Student: The target is a GSKIP domain-containing protein from Polyphaga, possibly just one domain of it, and the binder is a 78-residue minibinder.

Target: MTEEVLDAENWKLEATAVINDVKDHVKTLTISEKLKSDNTHIYLNLITIEENCYCIQLSGRGFRVVGYNFDEIDQATDEYFETPYSLLNKLSPKFKDSFANDLFNRLNNLS

Starting binder: DNDDFIEFLKKIKDKVKPAIKRLKENGDDPELLKILEGIYKQLEKALEKGDDDDEDIDEIFDETFAVLWRLLPVLKKQ

Folding the sequences together gives this model.
Amino acid sequence: MTEEVLDAENWKLEATAVINDVKDHVKTLTISEKLKSDNTHIYLNLITIEENCYCIQLSGRGFRVVGYNFDEIDQATDEYFETPYSLLNKLSPKFKDSFANDLFNRLNNLS
Amino acid sequence: DNDDFIEFLKKIKDKVKPAIKRLKENGDDPELLKILEGIYKQLEKALEKGDDDDEDIDEIFDETFAVLWRLLPVLKKQ
Repeated sequence: MTEEVLDAENWKLEATAVINDVKDHVKTLTISEKLKSDNTHIYLNLITIEENCYCIQLSGRGFRVVGYNFDEIDQATDEYFETPYSLLNKLSPKFKDSFANDLFNRLNNLS
Repeated sequence: DNDDFIEFLKKIKDKVKPAIKRLKENGDDPELLKILEGIYKQLEKALEKGDDDDEDIDEIFDETFAVLWRLLPVLKKQ
């Protein structure tokens, strides 16, 4: 019970950090309550700015779409993304614009 | 070649350059100035690589975007 519990909690911490990093640039990103994490992976439920739904697996291989609705793993893809940013740029064209606008505003306000 | 990506990088570079100039003239935050100068060099490197048809544009995008994404929290502290 020890290694699986520790690894599952580590995945929850990593998933929480990802959520906090990108939450201003997506409509929803939450840890799945239905799909149990373990020592190898955790599942996230995503709604993009475009209002498209995805279920995402996060593992040591990176981020992967595994479904096209919350808590679904029936359509896993073979493409892995190393960062949440590359995943979101692929899935959400408006993600890049949202990030860029935030960055531009802050750069313009430097004095 | 991804023209949208190249245009995106050029827009950010055009915003970073005057921010560097203002920080040099102001002199208030030498650590942020160093960070912005490093990011400016990374943007120039990425634009040069994007111009080369032998380069993997997706890898260049991922490296550059990761660097830019780390900039945002630094700017939020300002």

How does the binder sit?

Tutor: Its first and third helices lie against a largely hydrophobic, helical surface that includes the target's Phe95, Phe99, Leu103, Phe104 and Leu107. Binder Arg22 hydrogen-bonds to the backbone near the target's C-terminus. All structures and outcomes here come from computer prediction, not experiment. Each variant is compared with the baseline, the best design so far.

Student: In helix 3, binder Phe61 touches target Asn89, and binder Phe65 touches target Tyr85, Asn89, Phe95 and Phe99. True or false: F61P/F65Y changes predicted binding very little.

Tutor: False; it deteriorates, and no reliable pose emerges. Proline may disrupt the helix, and tyrosine brings a hydroxyl to a greasy patch, but their effects can't be separated here.

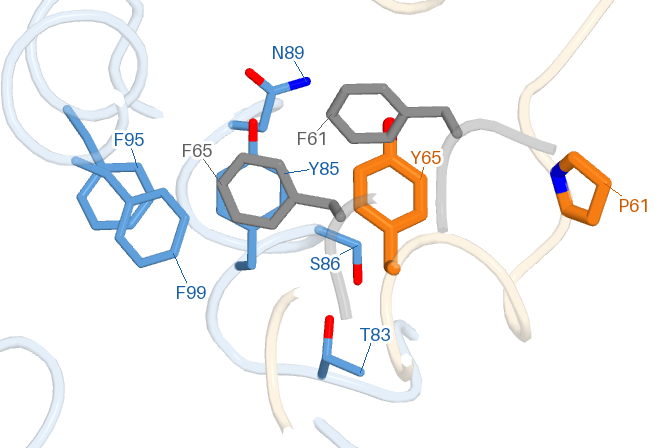
F61P/F65Y near target Tyr85, Asn89, Phe95 and Phe99, with old side chains gray, new ones orange and target residues blue. Only one of the repeated predictions is pictured each time, with dashes for its possible hydrogen bonds; some don't hold up in repeat predictions, and the text doesn't count them.

Student: Binder Leu72, in helix 3, rests on target Phe99, Asp102 and Leu103. Can you tell me how binding shifts, if at all, with L72M?

Tutor: It is predicted to shift upward. Methionine keeps those contacts and reaches target Arg106, with a backbone hydrogen bond as well. Its longer, flexible chain probably fits better. L72M joins the baseline.

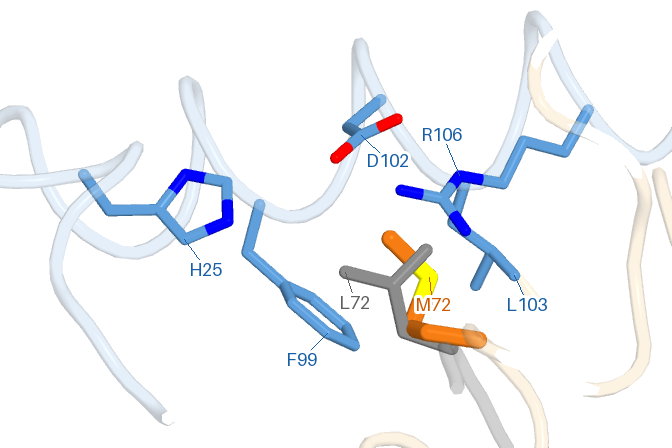
L72M beside target Phe99, Asp102, Leu103 and Arg106.

Student: Binder Lys11, in helix 1, only grazes target Phe104. Would K11Q be worth keeping?

Tutor: Not especially; predicted binding barely changes. Glutamine also just grazes the ring, so the charge seems to matter little. The baseline stays.

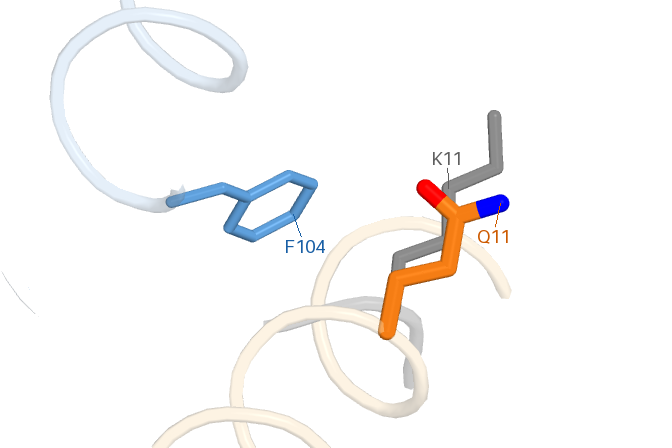
K11Q next to target Phe104.

Student: K11Q/D58M pairs that substitution with one at binder Asp58, in helix 3, which has no lasting target contact. Is binding gained or reduced?

Tutor: Gained, by a large predicted margin, and both are carried forward. Since K11Q alone is neutral, D58M or the pairing seems responsible. Met58 makes no lasting contact either, so the cause is unclear, though binder Phe5 now meets target Lys96.

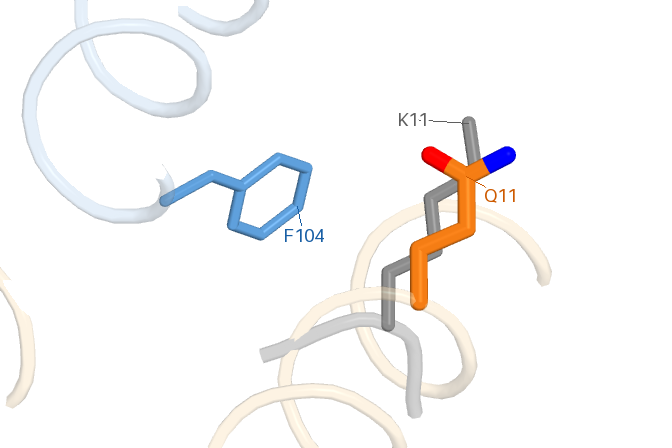
The K11Q substitution of K11Q/D58M, with target Phe104.

Student: Binder Phe65 now lies against target Tyr85, Phe95, Lys96 and Phe99. True or false: F65Y alone makes little difference.

Tutor: False; predicted binding deteriorates sharply. Tyrosine hydrogen-bonds to target Asn89 and keeps Tyr85, but leaves Phe95, Lys96 and Phe99. Binder Trp69 also loses target Val22 and His25. The site apparently cannot accommodate the extra hydroxyl.

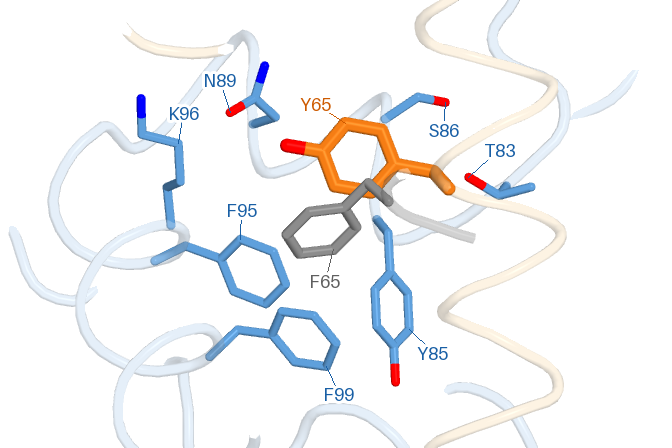
F65Y among target Tyr85, Asn89, Phe95, Lys96 and Phe99.

Student: Binder Leu75, late in helix 3, touches target Arg106, Leu107 and Leu110. How does binding shift with F65Y/L75V?

Tutor: Far downward in the prediction, with no dependable pose. Valine is shorter and less suited to helices, but F65Y is damaging by itself, so valine's share is unknown.

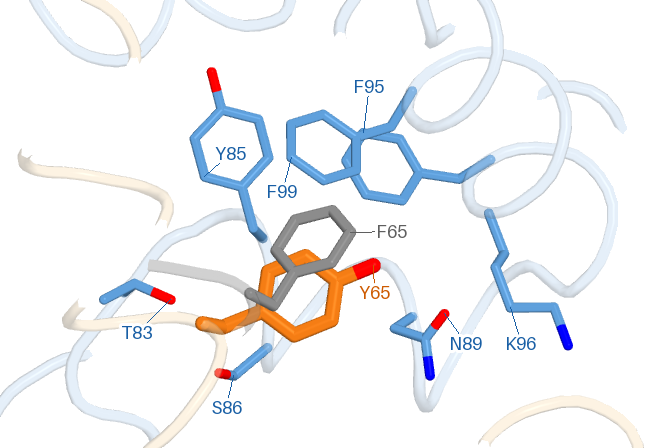
The F65Y substitution of F65Y/L75V, with target Tyr85, Phe95 and Phe99.

Student: Binder Phe8, in helix 1, sits on target Lys96 and Ala100. Would F8M be worth adopting?

Tutor: No, predicted binding declines steeply. Methionine touches the same residues, but binder Phe5 loses target Lys96, and binder Phe65 loses target Phe95. Perhaps the rigid, nonpolar ring supports the surrounding packing.

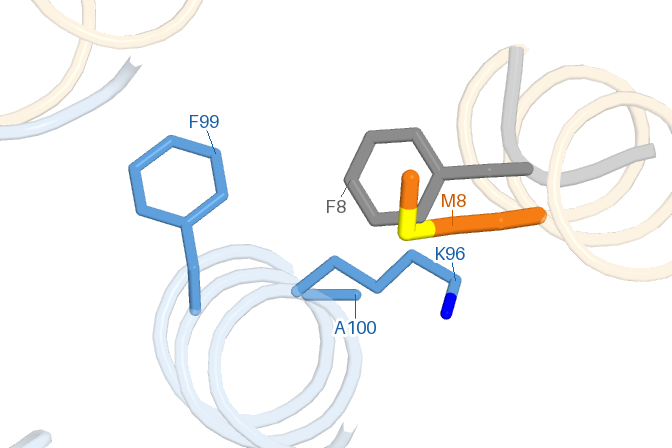
F8M near target Lys96, Phe99 and Ala100.

Student: F8R/L71H replaces that ring and binder Leu71, which meets target Leu103 from helix 3. Is binding gained or reduced?

Tutor: Greatly reduced, the prediction says, and the binder finds no clear placement. Both substitutions put polar groups into hydrophobic packing, with arginine also near the like charge of target Lys96. Either could be responsible.

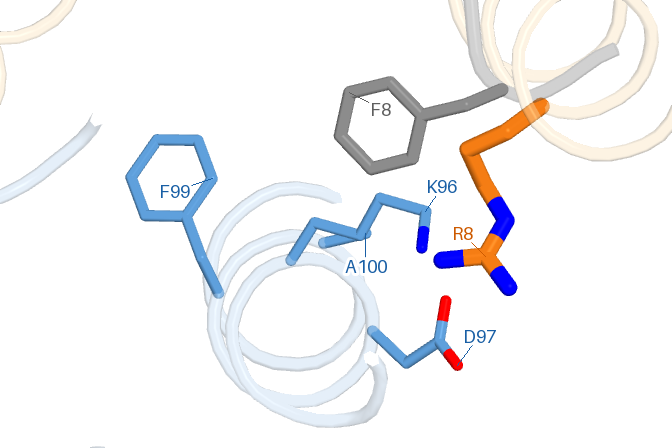
The F8R substitution of F8R/L71H, laid onto the earlier pose near target Lys96, Asp97 and Ala100.

Student: Binder Leu36, in helix 2, brushes target Leu107 and Leu110. True or false: F8Y/L36R leaves binding much as it is.

Tutor: False; predicted binding is far weaker, without a trustworthy pose. A hydroxyl at position 8 or a charge near those leucines could be costly, and the pair doesn't reveal which.

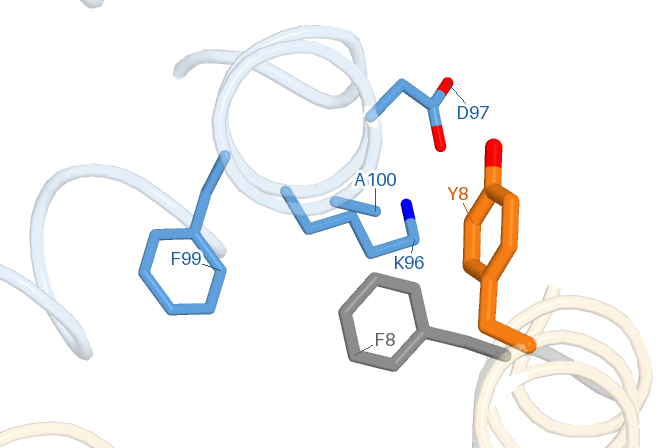
The F8Y substitution of F8Y/L36R, laid onto the earlier pose near target Lys96, Phe99 and Ala100.

Student: Back to binder Phe65, amid target Tyr85, Phe95, Lys96 and Phe99. Which way does binding move with F65W, if at all?

Tutor: It is predicted to drop a long way. Tryptophan keeps the aromatic partners and reaches target Ser86 and Asn89, but loses Lys96, while binder Phe61 loses target Asn89. Together with tyrosine, this suggests a site sized for phenylalanine.

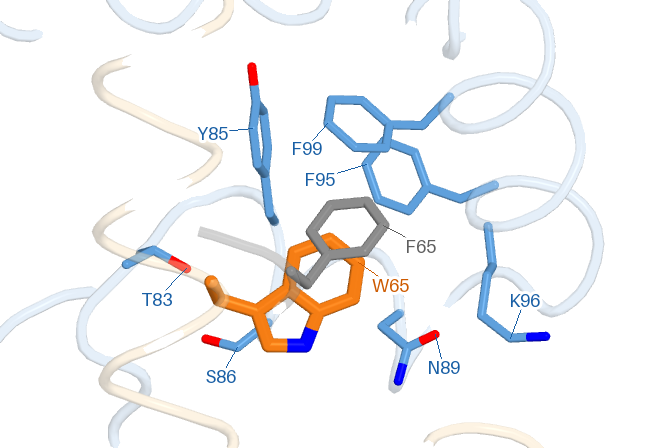
F65W among target Tyr85, Ser86, Asn89, Phe95 and Phe99.

Student: Binder Asp4, in helix 1, forms a salt bridge with target Lys96, and binder Met72 touches target Phe99, Asp102 and Leu103. Would D4N/M72Q be worth keeping?

Tutor: No, expected binding falls heavily. Asparagine reduces the salt bridge to a hydrogen bond, and glutamine retains only target Phe99. Weaker charge attraction and lost hydrophobic packing may both contribute.

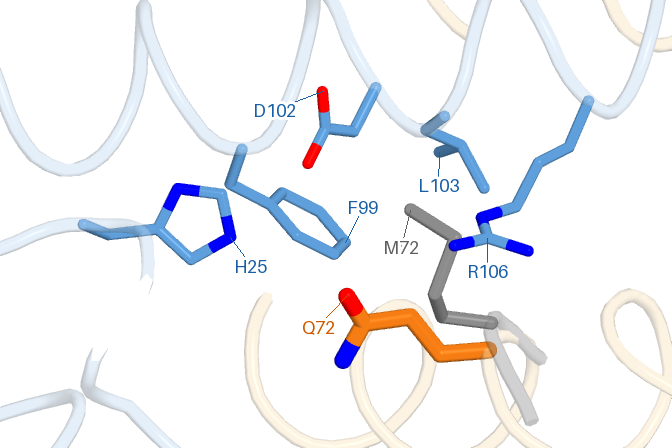
The M72Q substitution of D4N/M72Q, with target Phe99, Asp102 and Leu103.

Student: In helix 1, binder Ile12 touches target Leu103 and Phe104, and binder Lys15 touches target Phe104. Is binding gained or reduced with I12A/K15V?

Tutor: Gained, according to the prediction. Alanine keeps only target Phe104, while valine touches both Phe104 and Leu107. Binder Phe8 and Gln11 also settle on target Phe104, and binder Arg22 adds a hydrogen bond to the backbone of target Asn108. Smaller side chains may let the helix sit closer, though neither is tested alone. Both enter the baseline.

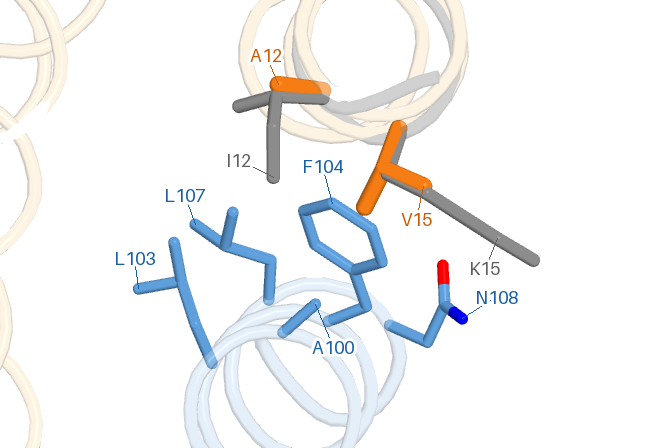
I12A/K15V beside target Leu103, Phe104 and Leu107.

Student: Binder Phe61 now touches target Asn89 and Lys96, and binder Phe65 touches those plus target Tyr85, Phe95 and Phe99. True or false: F61I/F65Y has little effect.

Tutor: False; modelled binding deteriorates greatly. Isoleucine makes no consistent contact, and tyrosine keeps only target Asn89. This end of the interface seems to loosen, though F65Y could account for the decline unaided.

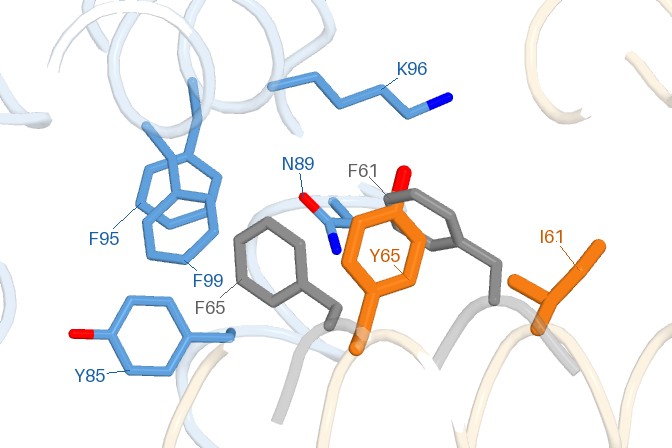
F61I/F65Y near target Tyr85, Asn89, Phe95, Lys96 and Phe99.

Student: With binder Phe65 making those same contacts, how does F65Y alone shift binding on this baseline?

Tutor: Steeply downward, as predicted. Tyrosine holds target Tyr85, Asn89 and Phe99 but loses Phe95 and Lys96. The changes in helix 1 apparently make the hydroxyl no more welcome.

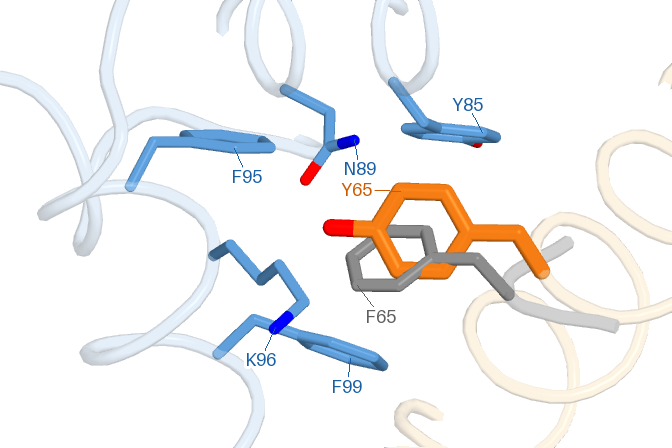
F65Y with target Tyr85, Asn89, Phe95, Lys96 and Phe99.

Student: Binder Leu68, in helix 3, leans on target Leu103. Would L68Y be worth adopting?

Tutor: No, predicted binding declines severely, and the pose becomes uncertain. A bulky ring with a polar tip probably crowds a space that leucine fits.

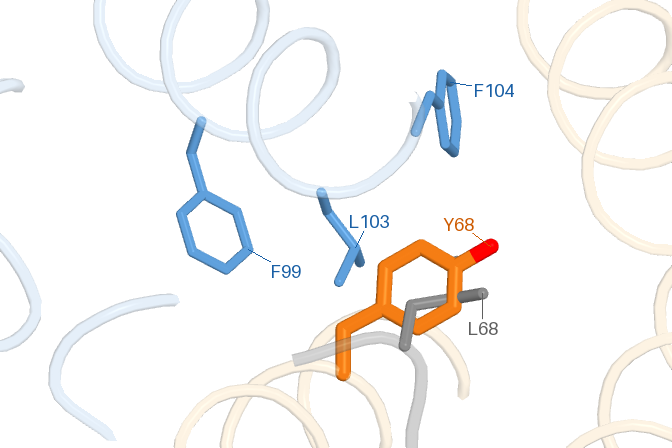
L68Y near target Phe99, Leu103 and Phe104.

Student: Binder Leu71 also rests on target Leu103. Is binding gained or reduced with L71H alone?

Tutor: Much reduced in the prediction, with no convincing pose. Histidine's polar ring is likely a poor partner for leucine. This substitution might therefore be enough to explain the F8R/L71H result.

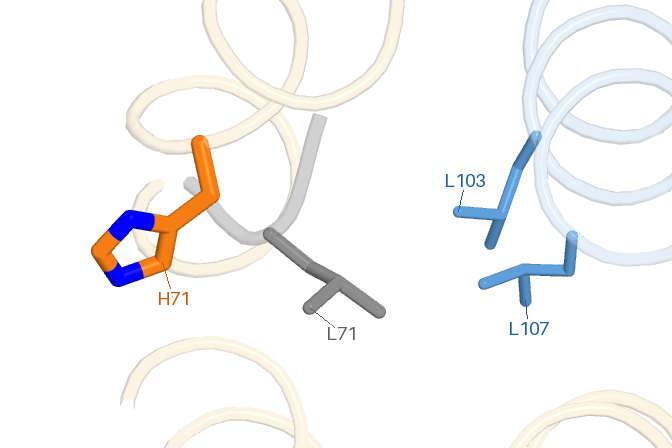
L71H beside target Leu103 and Leu107.

Student: Binder Ala12 touches target Phe104, and binder Leu68 touches target Leu103. True or false: A12G/L68Y barely alters binding.

Tutor: False; predicted binding worsens greatly. Tyrosine reaches target Leu103 and Phe104, but glycine hardly touches Phe104, and binder Phe8 loses it. Any room that glycine frees seems insufficient to offset L68Y, and glycine may also destabilize the helix.

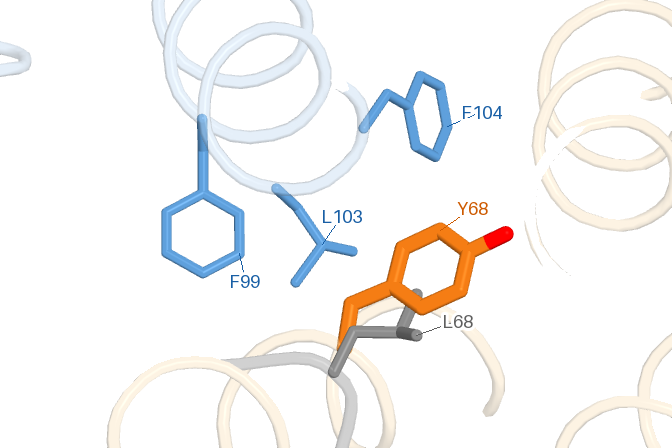
The L68Y substitution of A12G/L68Y, with target Phe99, Leu103 and Phe104.

Student: In helix 1, binder Gln11 lies on target Phe104, and binder Asn26 skims target Ser111. What shift, if any, comes with Q11M/N26L?

Tutor: A large predicted shift downward. Methionine moves to target Ala100 and leucine contacts target Ser111, while binder Phe8 and Ala12 lose target Phe104. That lost packing may be the cost, but it can't be assigned to either substitution.

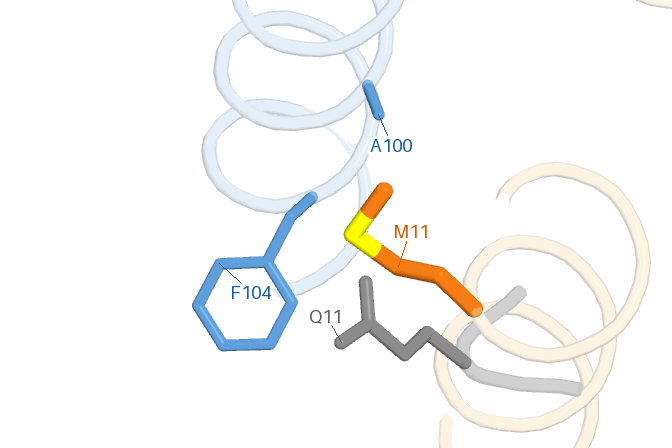
The Q11M substitution of Q11M/N26L, with target Ala100 and Phe104.

Student: Binder Leu32, in helix 2, meets target Leu110, and binder Leu68 meets target Leu103. Would L32M/L68V be worth keeping?

Tutor: No, computed binding drops sharply, with no well-defined pose. Valine may underfill the space that tyrosine seems to crowd, although L32M could contribute too.

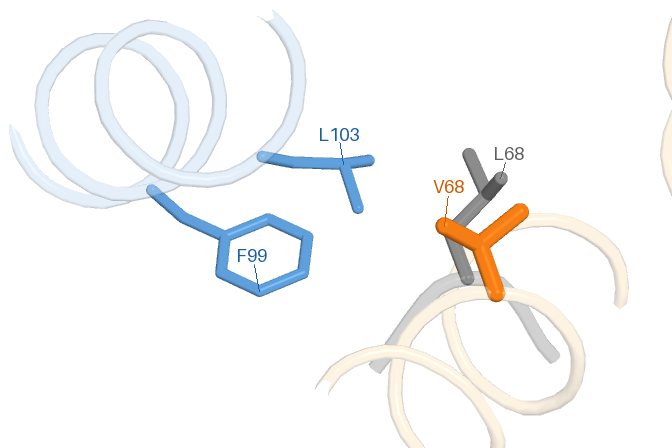
The L68V substitution of L32M/L68V, laid onto the earlier pose near target Phe99 and Leu103.

Student: Which design is best overall?

Tutor: The one carrying K11Q/I12A/K15V/D58M/L72M. It has a confidently modelled interface and is predicted to bind far better than the starting design. In it, binder Met58 does reach the target, at Asn89 and Lys90.

Final binder: DNDDFIEFLKQAKDVVKPAIKRLKENGDDPELLKILEGIYKQLEKALEKGDDDDEDIMEIFDETFAVLWRLMPVLKKQ

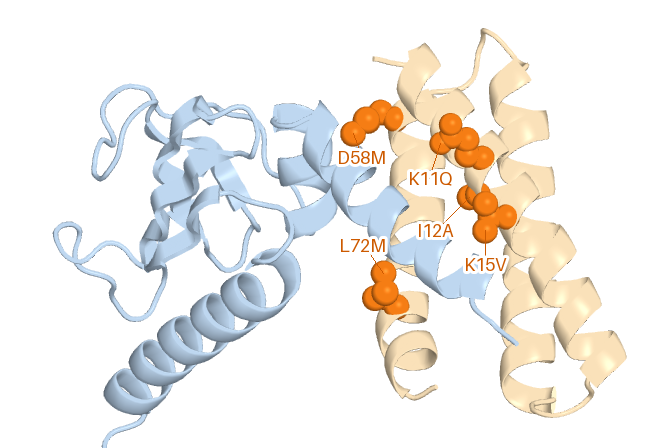
The whole final complex, with the target pale blue, the binder pale orange and side chains that differ from the start as orange spheres.

Student: So what does this target want from a binder?

Tutor: The predictions favor closely fitted hydrophobic side chains. On helix 3, that means phenylalanine at 65 against target Tyr85, Phe95 and Phe99, leucines at 68 and 71 against target Leu103, and methionine at 72 reaching from target Phe99 to Arg106. On helix 1, they favor phenylalanine at 8, with alanine at 12 and valine at 15 as a pair, around target Phe104. Methionine is preferred to aspartate at 58, at least alongside glutamine at 11.

Other binder contacts are present but never tested singly: Asp4 pairs with target Lys96, Arg22 holds the target's C-terminal backbone, Phe61 meets target Asn89, Trp69 spans target Val22, His25 and the aromatic patch, and Leu75 covers target Leu107 and Leu110.

The predictions disfavor larger rings at 65 and 68, histidine at 71, and methionine in place of the ring at 8. An added contact or hydrogen bond appears to be a poor trade when it disturbs the hydrophobic packing around it.